Substitutions in a minibinder against a molybdopterin synthase subunit

A phenylalanine in the target's C-terminal tail, just after two prolines, is the most distinctive residue of this site. The target is the molybdopterin synthase sulfur carrier subunit from Actinomycetes, and the binder has 71 residues. All structures and outcomes here come from computation, and none from experiment.

Target sequence: MGQTSVQQDGVQVTVRYFAAARAAAGAEAETVVVRPGTTVAELVERLSVRGSQLAAVLGRCSYLCDGVAVRDETAPLRTGNTIDVLPPFAGG

Starting binder: SPAEEIMEEFVELLRRRLERGEIKEENAEDVVEVFSDKFRDSLRLLGILDEEEVERFKRIMREIVEEHFSR

Two binder helices meet the target's tail, around Phe89, and its strand residues Phe18, Leu64 and Leu86. Each candidate makes substitutions in the baseline, the best binder so far.

The first candidate is Phe10Ile+Asp30Ala. Phe10, in helix 1, rests against target Phe89, while Asp30, in helix 2, forms a salt bridge with target Arg71. The pair scores far below the starting design, and no reliable binding mode emerges. Lost aromatic packing is a plausible cause, but the two effects cannot be separated.

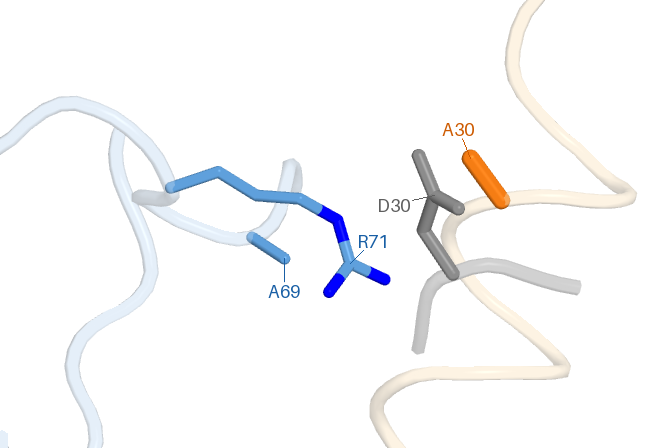
Asp30Ala near target Ala69 and Arg71, with the old side chain gray, the new one orange and target residues blue. Each close-up shows one of several predicted models, with close polar atoms joined by dashes; only those that persist from model to model count as bonds in the text.

Lys38Tyr replaces a helix 2 lysine that hydrogen-bonds to the backbone of target Arg60 and lies against Ser62 and Pro87. It underperforms badly in silico, leaving the binder's placement uncertain. A rigid ring probably cannot follow the lysine's path to that backbone.

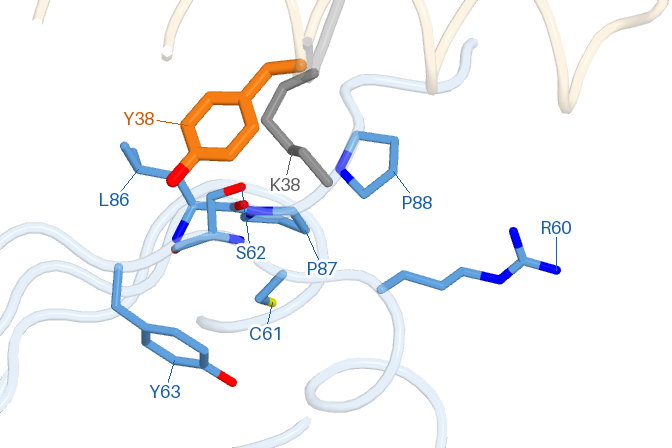
Lys38Tyr overlaid on the earlier pose, with target Arg60, Ser62 and Pro87.

In Ser42Gly+Leu45Phe, the original serine contacts target Pro88 and Phe89, hydrogen-bonding to the latter's backbone, and the leucine meets target Pro88 and Ala90. The change is predicted to be strongly deleterious, with no dependable complex. Glycine removes the hydroxyl and phenylalanine adds bulk, so either could unseat the tail.

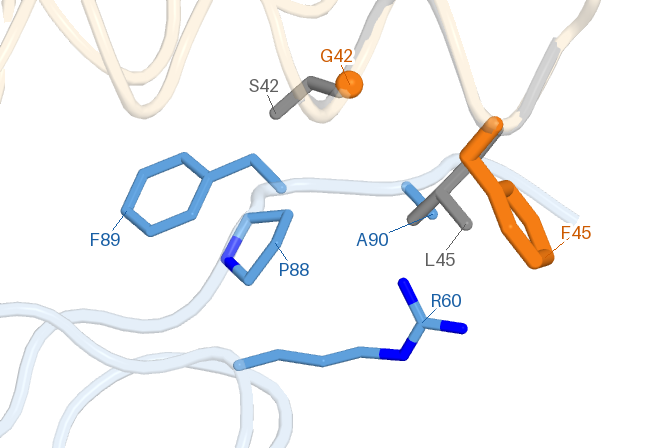
Ser42Gly+Leu45Phe on the earlier pose, beside target Pro88, Phe89 and Ala90.

Asp30Gly removes the side chain that pairs with target Arg71. The modelled interface improves greatly, and this becomes the baseline. Gly30 only grazes target Ala69 and Arg71. Having no side chain may let helix 2 sit more comfortably against this loop, outweighing the salt bridge.

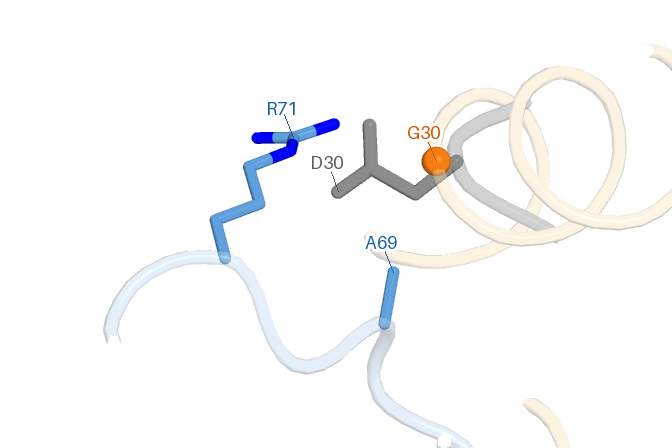
Asp30Gly beside target Ala69 and Arg71.

Ile6Leu+Asp41Asn alters residues that touch target Phe89 and Pro88, respectively. The candidate is far inferior by the score and cannot be placed reliably. Both substitutions are conservative, yet shifted branching or lost charge may be enough to disturb the fit.

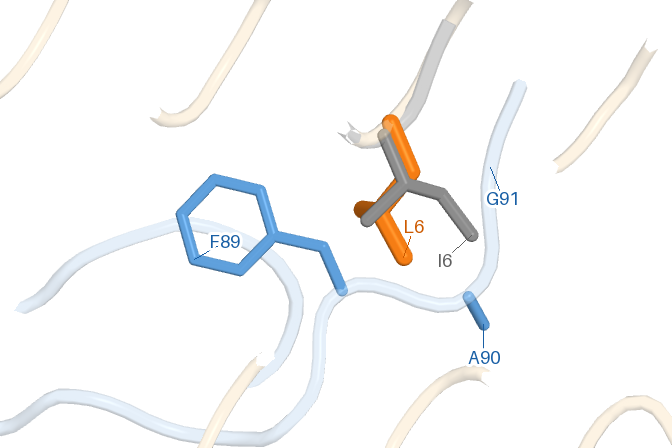
Ile6Leu on the earlier pose, near target Phe89, Ala90 and Gly91.

Val31His changes a helix 2 valine lying against target Leu64. It scores below the baseline. The binder adopts a different pose, with His31 against target Leu86, which suggests that a larger, polar ring fits the original hydrophobic contact poorly.

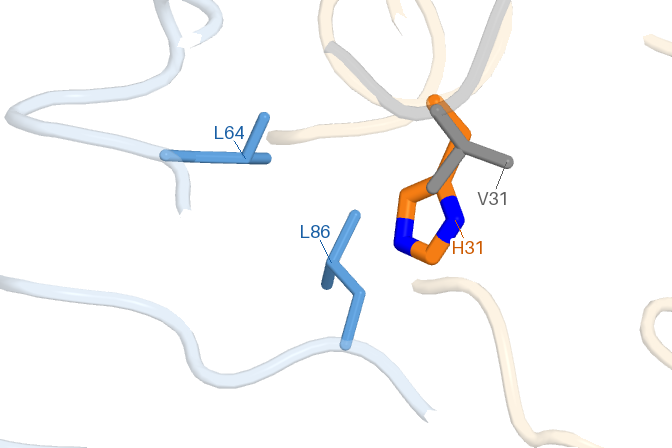
Val31His with target Leu64 and Leu86, the old binder overlaid on the new pose.

Next is Arg16Glu+Leu46Arg. Binder Arg16 has no consistent target contact, and Leu46 only brushes target Ala90. The pair outperforms the baseline in silico, and both are carried forward. Arg46 hydrogen-bonds to the backbone of target Ala90. Binder Ile6 moves from target Phe89 to Ala90, binder Glu9 bonds to the backbone of target Gly91, and binder Leu13 reaches target Phe89. Meanwhile, binder Arg17 loses its contact with target Phe18 and its salt bridge to target Asp84. A better hold on the tail may explain the gain, though neither substitution is tested alone.

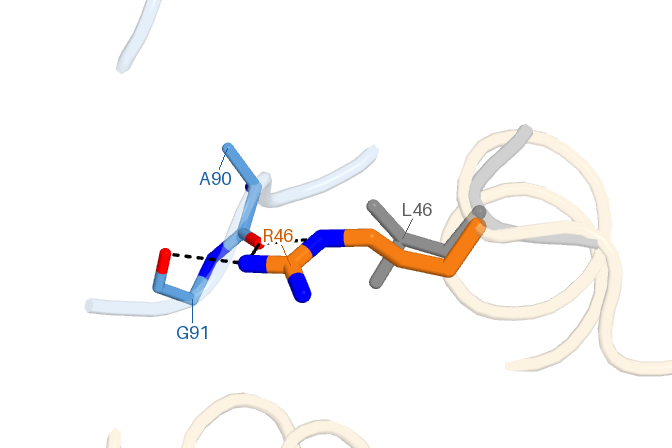
Leu46Arg beside target Ala90 and Gly91.

Phe35Met exchanges the helix 2 ring that covers target Leu86. The modelled interface deteriorates sharply, and no convincing pose remains. Flexible methionine probably cannot supply the same broad hydrophobic surface.

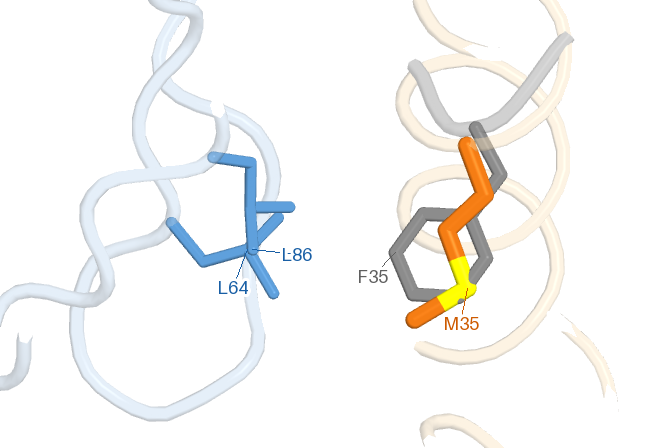
Phe35Met with target Leu64 and Leu86.

Ile6Tyr+Asp41Leu replaces the residues against target Ala90 and Pro88, respectively. It scores far below the baseline, with no trustworthy placement. Tyrosine could crowd the tail, or leucine could be a poor substitute for a charged group.

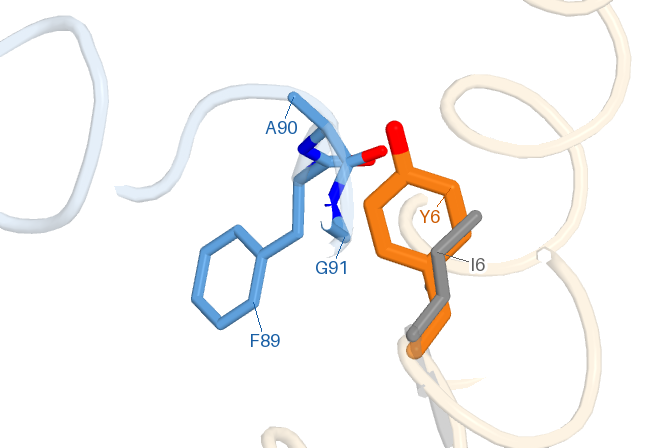
Ile6Tyr on the earlier pose, near target Phe89, Ala90 and Gly91.

In Glu5His+Ser42Ile, the glutamate skims target Gly91 and Gly92, and the serine bonds to the backbone of target Phe89. The pair underperforms severely in silico and leaves the complex unresolved. Like glycine earlier, isoleucine lacks the hydroxyl, a possible shared cause, although each comes with a second substitution.

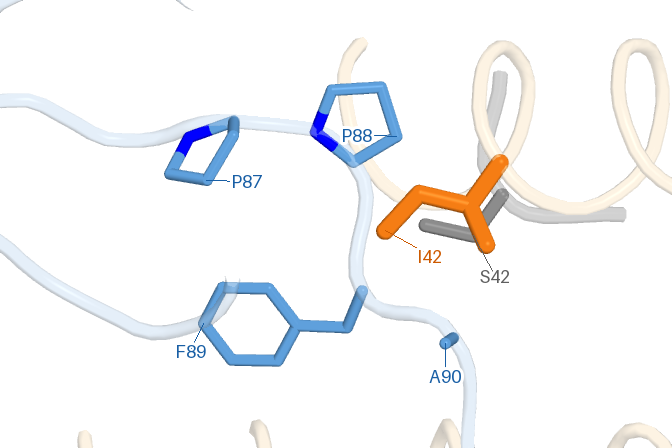
Ser42Ile on the earlier pose, with target Pro87 through Ala90.

Arg17Leu+Val31Ala changes an arginine near the like-charged target Arg16 and the valine on target Leu64. The result is inferior by the score. Leu17 makes only glancing contact with target Arg16, Leu64 and Asp84, and Ala31 hardly reaches Leu64. Lost packing may outweigh any relief from repulsion.

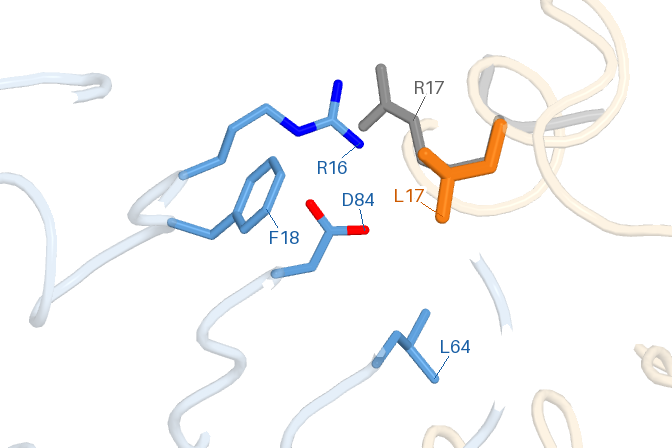
Arg17Leu among target Arg16, Phe18, Leu64 and Asp84.

Arg46Tyr replaces the arginine bonded to the backbone of target Ala90. It is predicted to be deleterious. Tyr46 still bonds there, and both it and binder Leu45 lie against Ala90. However, binder Ile6, Glu9 and Leu13 lose their recently gained tail contacts, so arginine seems better at keeping the tail near helix 1.

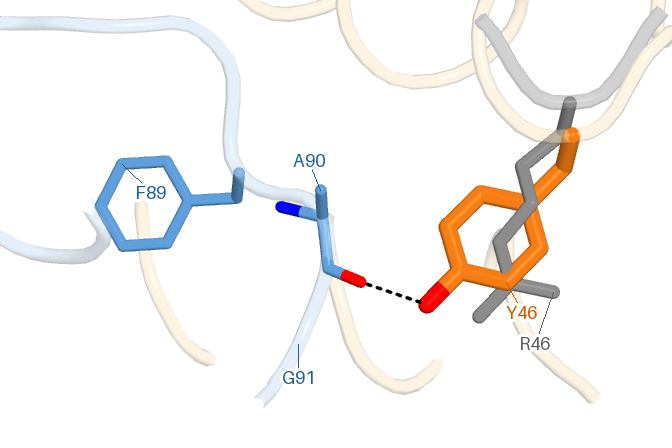
Arg46Tyr beside target Phe89, Ala90 and Gly91.

Glu5Gln+Glu22Ile removes two negative charges. Glu5 lightly touches target Gly91 and Gly92, while loop residue Glu22 forms a salt bridge with target Arg16, close to target Asp84. The modelled interface deteriorates greatly. Gln5 has no lasting contact, Ile22 merely grazes target Asp66 and Gly67, and binder Lys38 loses a hydrogen bond to target Ser62. The missing salt bridge is a likely contributor, though it is not isolated.

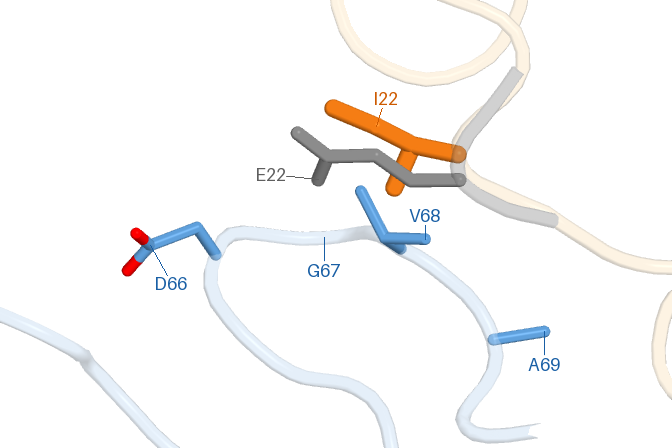
Glu22Ile near target Asp66 and Gly67, the old binder overlaid on the new pose.

In Val31Ile+Lys38Gln, the valine meets target Leu64, and the lysine bonds to target Ser62 and the Arg60 backbone. The candidate scores far below the baseline. Ile31 keeps its contact, while Gln38 keeps both bonds and adds one to the backbone of target Leu86. Binder Arg17 regains target Asp84, but binder Ile6 and Glu9 release target Ala90 and Gly91. The local contacts do not explain the drop; the lost positive charge or a looser tail might.

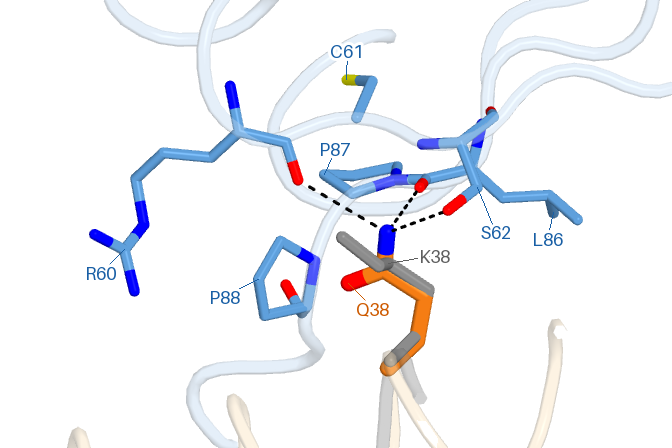
Lys38Gln with target Arg60, Ser62, Leu86 and Pro88.

Gly30Glu adds a side chain where glycine just reaches target Ala69 and Arg71. It is far inferior by the score. Glu30 brushes target Val68 and Ala69 without pairing with Arg71. Binder Arg17 regains target Asp84, but binder Val31 loses target Leu64 and binder Glu9 its bond to target Gly91. As with aspartate, an acidic side chain here may hinder close approach.

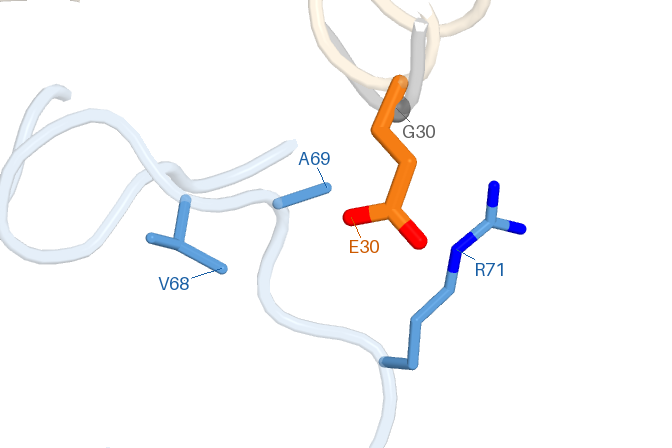
Gly30Glu near target Val68, Ala69 and Arg71.

Ile6Tyr+Lys38His changes the isoleucine on target Ala90 and the lysine bonded to target Arg60 and Ser62. It underperforms by a wide margin in silico, without a credible pose. Either ring could be too bulky for its position.

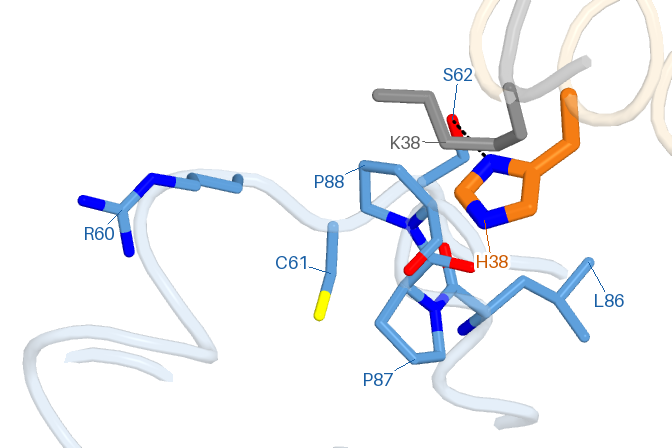
Lys38His with target Arg60, Ser62 and Pro87.

Lys38Phe+Asp41Ile replaces that same lysine and the aspartate against target Pro88. The pair is predicted to be highly deleterious, and the binding mode is undetermined. Phenylalanine cannot make lysine's side-chain hydrogen bonds, although Asp41Ile may also contribute.

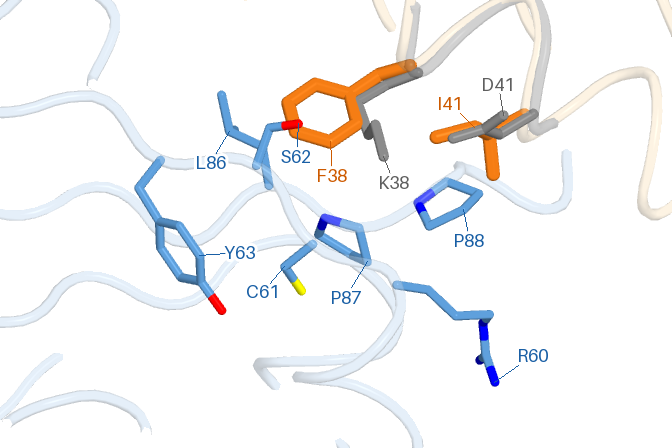
Lys38Phe+Asp41Ile on the earlier pose, with target Arg60, Ser62 and Pro88.

Leu13Ile swaps in an isomer for the helix 1 leucine spanning target Phe18 and Phe89. It scores far below the baseline and has no reliable placement. Branching nearer the backbone may prevent it from fitting against both rings.

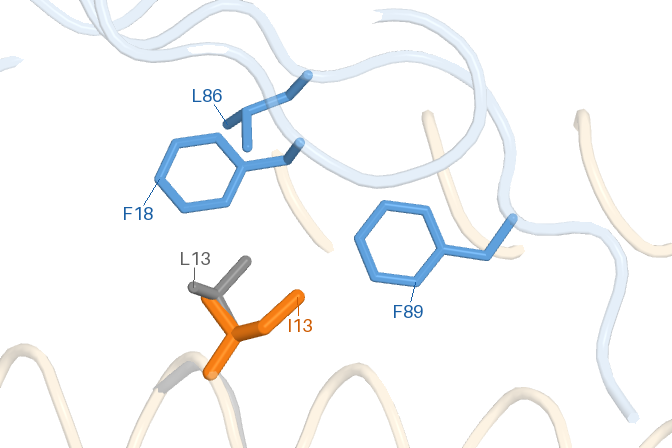
Leu13Ile on the earlier pose, with target Phe18, Leu86 and Phe89.

Phe10Tyr adds a hydroxyl to the ring against target Phe89. It is predicted to be neutral, and the baseline stands. Tyr10 keeps the packing and hydrogen-bonds to the backbone of target Pro87 and Phe89. These bonds may only repay the cost of burying a polar group.

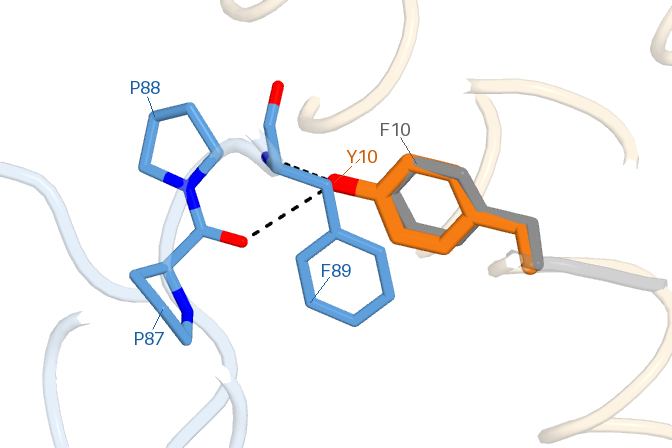
Phe10Tyr beside target Pro87, Pro88 and Phe89.

The best design overall carries Arg16Glu+Asp30Gly+Leu46Arg. It scores far above the starting binder, and its interface is confidently predicted.

Final binder: SPAEEIMEEFVELLRERLERGEIKEENAEGVVEVFSDKFRDSLRLRGILDEEEVERFKRIMREIVEEHFSR

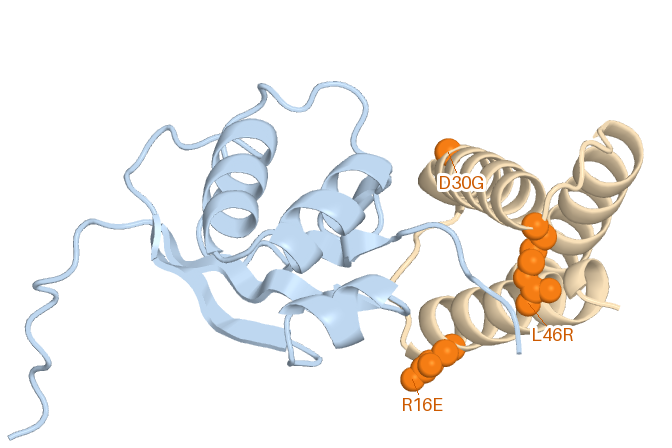
The final complex, with the target pale blue, the binder pale orange and the side chains that differ from the start as orange spheres.

The predictions favor a binder that encloses the target's tail and hydrogen-bonds to its backbone. On the binder, that means phenylalanine or tyrosine at 10 and leucine at 13 against target Phe89, arginine at 46 and probably serine at 42. Over the target's strands, they favor binder Phe35 on target Leu86 and a compact Val31 on target Leu64, with glycine at binder position 30 facing the adjacent loop. Binder Lys38 appears to need its slender, charged side chain to engage target Arg60 and Ser62. Binder Glu22, paired with target Arg16, also seems worth keeping, as do binder Ile6, Asp41 and Leu45, though that evidence comes only from paired substitutions.

The predictions disfavor rings at 38, acidic side chains at 30, histidine at 31, and even mild hydrophobic exchanges at 13 and 35. An added hydrogen bond or salt bridge does not by itself make a better modelled interface.